# Mutations at the interface of a minibinder with RimP

The binder covers a surface of ribosome maturation factor RimP, from Muribaculaceae, that is made largely of loops, with exposed backbone, nonpolar patches and several charged side chains. The starting design is an 87-residue minibinder that meets this surface with its third and fourth helices. All structures here are predictions, and every effect on binding is computed by scoring the modelled interface rather than measured.

Target sequence: MINKQDLTAFVEESLQDTGNFLVDVRVTPDNNVTVEIDNPEGVDIDTCASLTRKIEARFNRDEDDYELEVGSAGLTSPFKVRGQYVKNVGNPVEVLTKDGRKIRGVLSQVDGDAENIEFTLLVPKKIKEPGKKKPVMVDEPVALKASECKSVKYSFDFK

Starting binder sequence: MSIIERLRQLLEYLIQVLEAHGSSASQALAQRAREFLAEPDPDDEDFIEFILEIIEEASESISSPMYQTLFDQAFRQLQRLRREYNQ

Here is the predicted structure of the unmutated complex.
């Protein structure tokens, strides 16, 4: 069985200075291997092919009989790493908090580090201004911690 | 080239990707897309929304990272076209 930790380290090294970042590495008991990467500018197919060849050169299939797929994390999949949050600054996202609240807004800022991801949503809110009869729409900043969220993902329902 | 012609090319590309994948879900999505292309005179907004639906449903139903890469590329192309259209 391919060693997941060795594979993860190799992929991270291979991606240095390319603009691509690792999202996830999965190895099943059946030795099916998935490597998910992402890029703020989008993942290039040639990058996936090159990384596949590098992995196969480093981890000999004659010694470990594995099946490998390399590609993007899904557009509908929850974010797993800080890079996915950063990529989505300016984009609509949907947050499901661990206490069951669903929050939609535009992701405006990402703070903290890879282990303690913090982010801010701009959430539309109606407020009543003094002296005006009609409420006004404003964007309220809402600060969140990824650790307090069950999922954070791109929102296709944005218009 | 017009925005409609570019949107048509993008949806045709997505059909090819879905047919190459070949699952029953992918074939159903491809068939829906072919039926949409056969309809006369869609406006730009309906076309864009349809492509977004196809991309979203494809991304939800197909787990392969290689196909997810192709859907991400299509999504980014669509978003670029939307920006150009709104200028």
């Amino acid at each position: 069985m391919i060693n997941k930790q060795d594979l993860t380290a190799f992929v991270e090294e291979s991606l240095q200075d390319t603009g691509n970042f690792l999202v996830d590495v999965r190895v099943t008991p059946d030795n099916n291997v998935t490597v998910e990467i992402d890029n703020p500018e989008g993942v290039d197919i040639d990058t996936c092919a090159s990384l596949t060849r590098k992995i196969e050169a480093r981890f000999n299939r004659d010694e470990d009989d594995y099946e490998l797929e390399v590609g993007s994390a899904g557009l509908t999949s929850p974010f797993k790493v800080r890079g996915q949050y950063v990529k989505n600054v300016g984009n609509p996202v949907e947050v499901l908090t661990k206490d069951g609240r669903k929050i939609r807004g535009v992701l405006s800022q990402v703070d903290g580090d890879a282990e303690n991801i913090e982010f801010t949503l701009l959430v539309p809110k109606k407020i009543k201004e003094p002296g005006k009869k009609k409420p006004v729409m404003v964007d309220e900043p809402v600060a969140l911690k990824a650790s307090e969220c069950k999922s954070v993902k791109y929102s296709f329902d944005f218009k | 080239m017009s925005i409609i012609e570019r949107l048509r090319q993008l949806l045709e590309y997505l059909i090819q990707v879905l047919e190459a994948h070949g699952s029953s879900a992918s074939q159903a999505l491809a068939q829906r897309a072919r039926e949409f292309l056969a309809e006369p005179d869609p406006d730009d907004e309906d076309f864009i929304e349809f492509i977004l639906e196809i991309i979203e449903e494809a991304s939800e139903s197909i787990s392969s990272p290689m196909y997810q890469t192709l859907f991400d590329q299509a999504f980014r192309q669509l978003q670029r076209l939307r920006r150009e259209y709104n200028q």

Each round mutates the parent sequence, meaning the best binder so far, and is compared with it.

## 1. E56W

E56W is predicted to impair binding and is not kept. Glu56, in binder helix 3, rests against target Phe156, and tryptophan extends that contact to Thr76 and Phe158. However, hydrogen bonds from binder Ser59 to target Thr76 and from binder Thr69 to the target Ser72 side chain disappear, suggesting that the bulky ring disturbs the fit nearby.

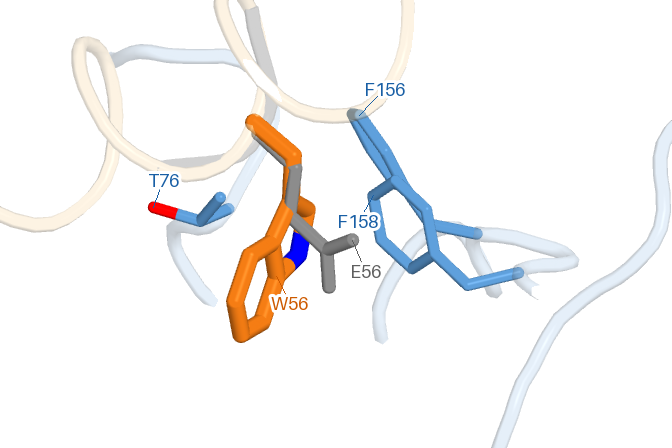
E56W with target Thr76, Phe156 and Phe158, showing the old side chain in gray, the new one in orange and target residues in blue. Here and below, any dashes link polar atoms that lie close in one sampled model; the text goes by what most predictions agree on, which may be fewer bonds.

## 2. Q68N

With Q68N, predicted binding is improved. Gln68, in binder helix 4, touches target Gly74, whereas the shorter asparagine lies along Ser72, Ala73 and Gly74 and hydrogen-bonds to the Ser72 backbone. Binder Ser59 loses its hydrogen bonds to target Leu75 and Thr76, but an amide well placed against the loop backbone appears to outweigh this. The variant becomes the parent sequence.

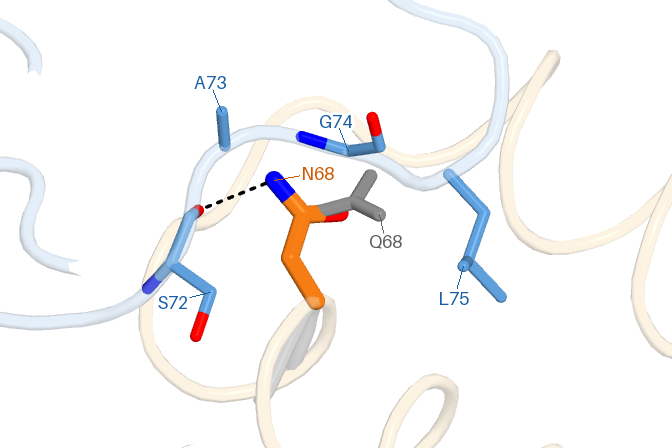
Q68N beside target Ser72, Ala73, Gly74 and Leu75.

## 3. E60D+T69H

E60D+T69H is expected to be a much weaker binder, and both mutations are dropped. Binder Asp60 keeps the glutamate's contact with target Thr76 and adds a hydrogen bond. His69 still meets target Val43 and Ile45 but lacks the threonine's hydrogen bonds to Ser72, and binder Leu70 parts from target Ile45. Crowding by the histidine ring is a plausible cause, although this round cannot separate the mutations.

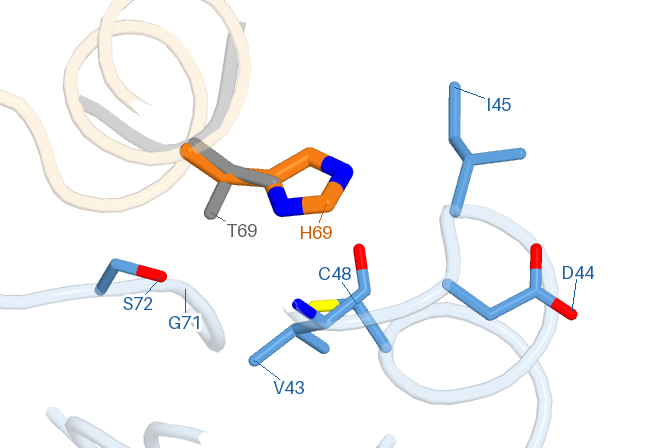
T69H among target Val43, Ile45, Gly71 and Ser72.

## 4. L52A

L52A leaves predicted binding essentially unchanged. Leucine and alanine at this helix 3 position both only graze target Phe156, so the larger side chain probably contributes little to the interface. The parent sequence keeps Leu52.

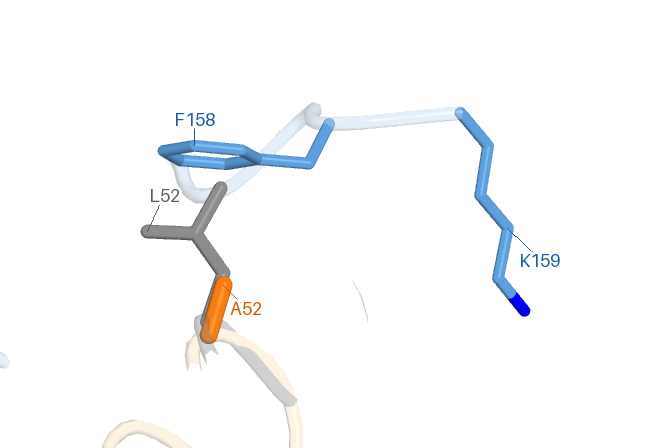
L52A with target Phe158 and Lys159.

## 5. I55V

By the score, I55V is level with the parent sequence, and it is not adopted. Ile55 in helix 3 makes glancing contact with target Leu75 and Phe156, while valine settles against Phe156. Either branched nonpolar residue seems adequate here.

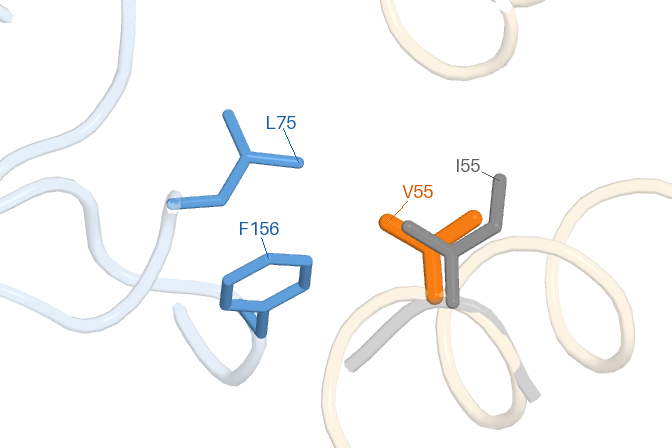
I55V near target Leu75 and Phe156.

## 6. P65Y

Predicted binding is sharply reduced by P65Y, which is discarded. Pro65 in helix 4 sits against target Glu69 and Gly71 and shares a backbone-to-backbone hydrogen bond with Ser72. Tyrosine reaches target Thr34 and hydrogen-bonds to Arg26 and Glu36, but gives up that backbone bond. Binder Asn68 also loses its hold on target Ser72, and binder Arg76 its bond to target Pro40. The large ring probably keeps the helix from seating closely on the loop.

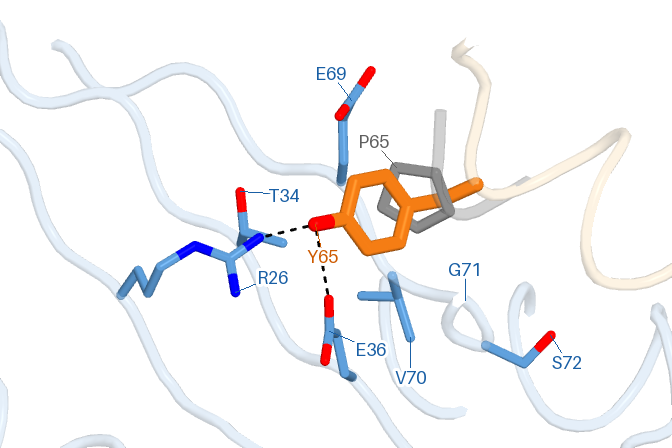
P65Y with target Arg26, Thr34, Glu36, Glu69, Gly71 and Ser72.

## 7. T69V

The T69V variant is predicted to bind more tightly and becomes the parent sequence. Thr69 in helix 4 contacts target Val43 and Ile45 and hydrogen-bonds to Ser72. Valine has a similar shape, with a methyl in place of the hydroxyl. It nestles among target Val43, Asp44, Ile45, Gly71 and Ser72, and its backbone bonds to Ser72. The gain likely reflects a better match to this partly nonpolar site, although a salt bridge also appears between binder Glu49 and target Lys159.

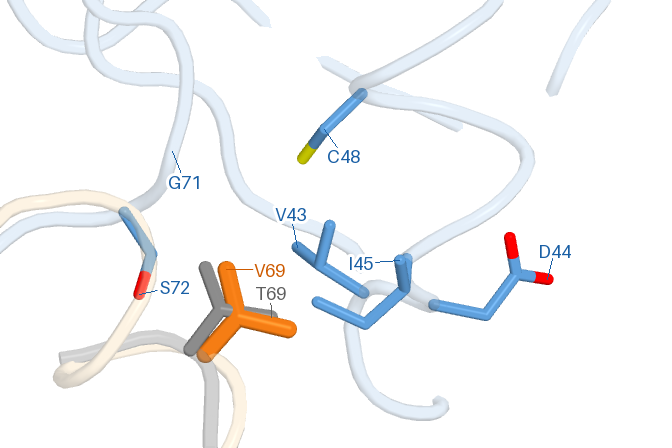
T69V among target Val43, Asp44, Ile45, Gly71 and Ser72.

## 8. Q9A

Q9A has no clear effect on predicted binding and is left out. The position lies in binder helix 1, where neither glutamine nor alanine makes lasting contact with the target.

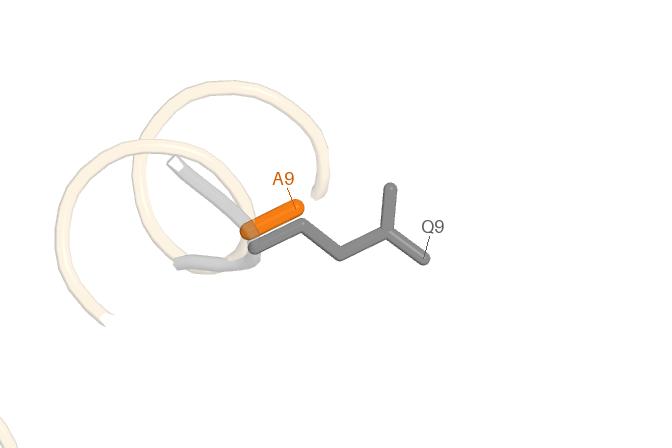
Q9A, with no target residue near enough to be drawn.

## 9. E60N

With E60N, predicted binding is about the same, so Glu60 stays. Asparagine preserves this helix 3 contact with target Thr76 and adds a hydrogen bond, while binder Ser59 also comes against Thr76. The new bond may do little more than replace one with water.

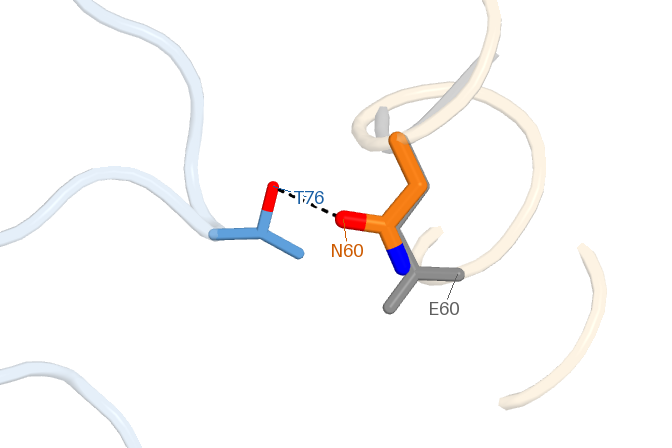
E60N beside target Thr76.

## 10. E60R

E60R is neither superior nor inferior by the score and is not carried forward. Arginine leans on target Thr76 as glutamate does. Since negative, neutral and positive side chains fare alike, charge seems unimportant at binder position 60.

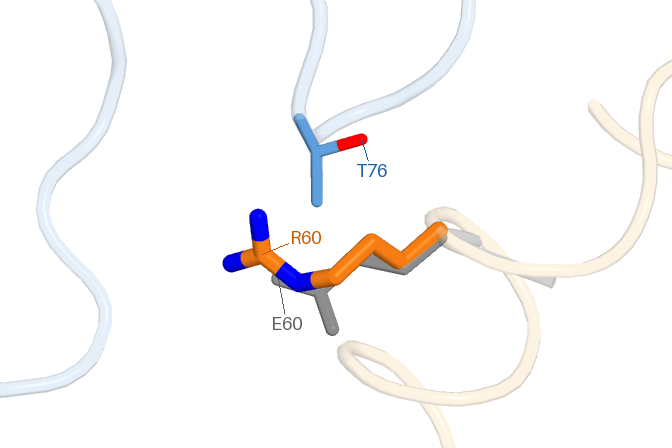
E60R beside target Thr76.

## 11. E45Q+D72E

E45Q+D72E is expected to be a stronger binder, and both mutations enter the parent sequence. Binder position 45, in helix 3, has no persistent target contact before or after. In helix 4, Glu72 retains the aspartate's salt bridge to target Lys87 and remains near the like-charged Asp38, but its longer side chain also touches target Leu75.

Elsewhere, binder Ser59 gains contact and a backbone hydrogen bond with target Thr76, and binder Asn68 bonds to the target Ala73 backbone. Binder Arg76 is no longer close to the like charge of target Lys87, though it loses its bond to Pro40, and binder Val69 loses touch with target Asp44. The contacts make D72E the easier mutation to rationalize, but neither is tested alone, so the credit belongs to the pair.

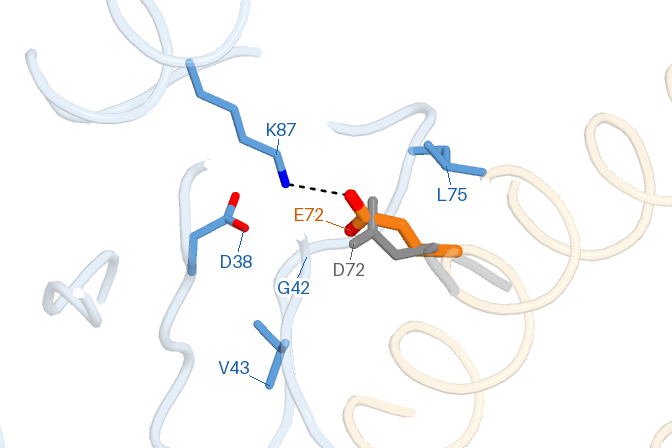
D72E with target Asp38, Leu75 and Lys87.

## 12. L52A+P65A

Predicted binding is effectively unchanged by L52A+P65A, and the parent sequence stands. Ala52 touches target Phe158, whereas leucine only brushes Phe156. Ala65 keeps the proline's contacts with target Glu69, Gly71 and Ser72 and adds a hydrogen bond from its backbone to Glu69. Binder Ile48, Glu49 and Ser64 also gain contacts, so the contacts alone do not explain the lack of benefit.

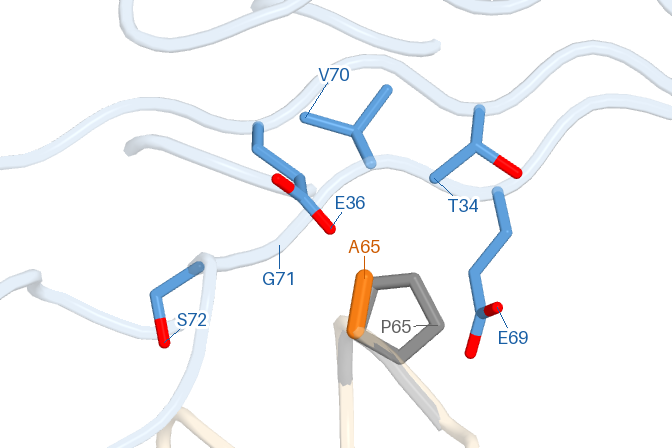
P65A with target Glu69, Val70, Gly71 and Ser72.

## 13. M66L

The M66L variant is predicted to bind about as tightly as the parent sequence, which keeps Met66. Both side chains lie against target Ile45 from helix 4, and they appear to be interchangeable as nonpolar partners for it.

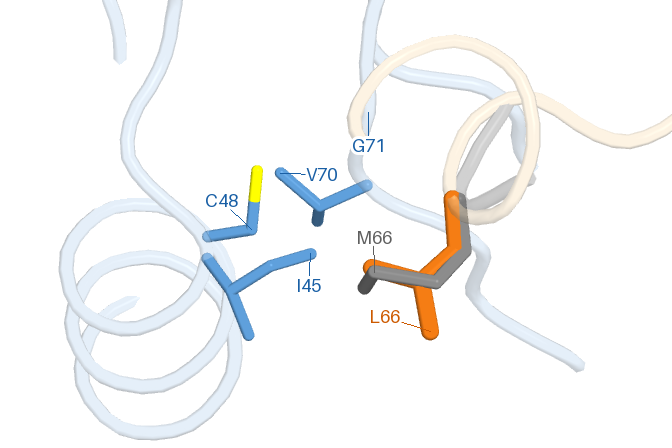
M66L near target Ile45, Cys48, Val70 and Gly71.

## 14. P65A

P65A alone makes no appreciable difference to predicted binding and is not retained. Alanine again preserves the backbone bond with target Ser72 and adds one to Glu69. Binder Ser64 and Met66 also bond to target Glu69, while Met66 leaves target Ile45. Taken with P65Y, this suggests that position 65 needs a small residue, though not necessarily proline.

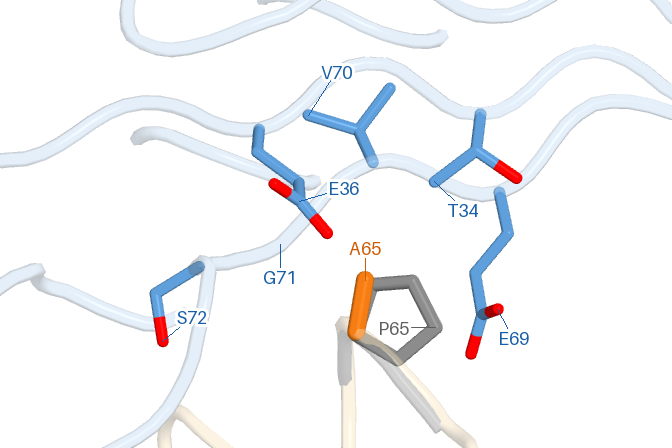
P65A with target Thr34, Glu36, Glu69, Gly71 and Ser72.

## 15. F75V

F75V is predicted to impair binding severely, so Phe75 remains. From helix 4, the phenylalanine ring spans target Leu75, Tyr154 and Phe156, whereas valine reaches only Leu75. Losing the aromatic partners is the likely cause, and a new contact between binder Leu52 and target Phe158 does not compensate.

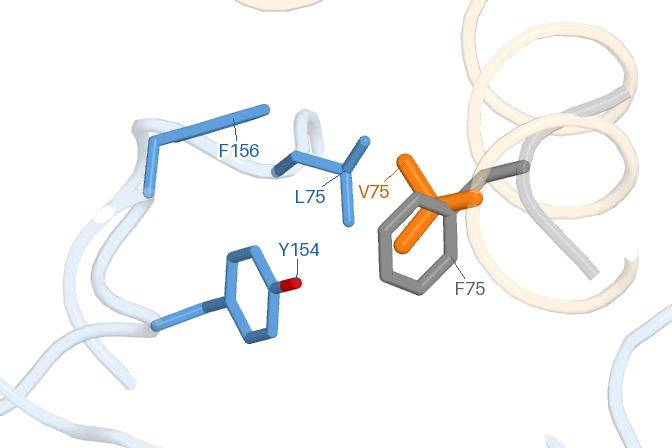
F75V with target Leu75, Tyr154 and Phe156.

## 16. V69N

V69N is far inferior by the score and is set aside. Valine fits against target Val43, Ile45, Gly71 and Ser72. Asparagine forms hydrogen bonds with Val43 and Ser72 but keeps close packing only with Val43. Binder Met66 also loses target Ile45, and binder Asn68 its bond to target Ala73. A polar amide seems a poor substitute for the compact, β-branched shape shared by valine and threonine.

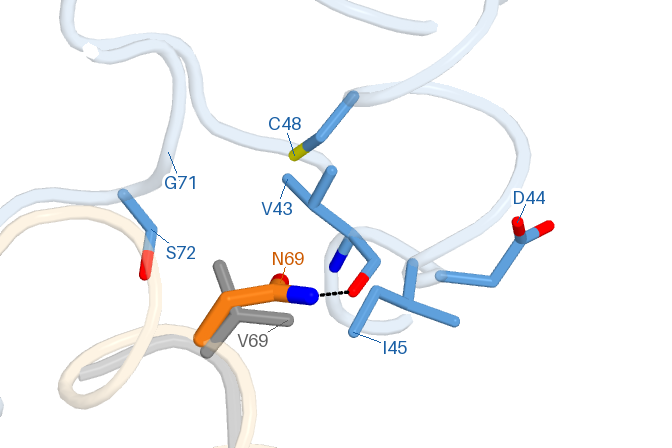
V69N among target Val43, Ile45, Gly71 and Ser72.

## The final design and what the predictions favor

The best design is the round 11 variant, which carries E45Q+Q68N+T69V+D72E. It is predicted to bind far more tightly than the starting design, and its interface is modelled with confidence.

Final binder sequence: MSIIERLRQLLEYLIQVLEAHGSSASQALAQRAREFLAEPDPDDQDFIEFILEIIEEASESISSPMYNVLFEQAFRQLQRLRREYNQ

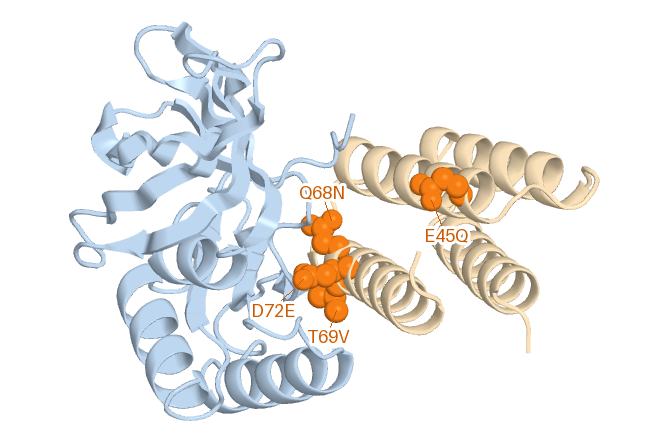
The final complex, with the target in pale blue, the binder in pale orange and the side chains that differ from the start as orange spheres.

The predictions favor a binder whose helix 4 sits closely on the target loops. This calls for a small residue, proline or alanine, at binder position 65, and asparagine at 68 to bond with the backbone of target Ser72 and Ala73. Valine is preferred at 69, against target Val43 and Ile45, and phenylalanine at 75, against target Leu75, Tyr154 and Phe156. Glutamate at 72, tested only alongside Gln45, pairs with target Lys87 while touching Leu75. Binder Leu70 against target Ile45 and the salt bridge from binder Arg76 to target Glu41 also belong to the interface, but are untested.

Binder positions 9, 52, 55, 60 and 66 tolerate the mutations tried singly, without predicted gain. The predictions disfavor bulky aromatics at 56 and 65, asparagine and possibly histidine at 69, and shrinking the ring at 75 to valine. On this surface, added hydrogen bonds are not expected to make up for a side chain that spoils the close fit.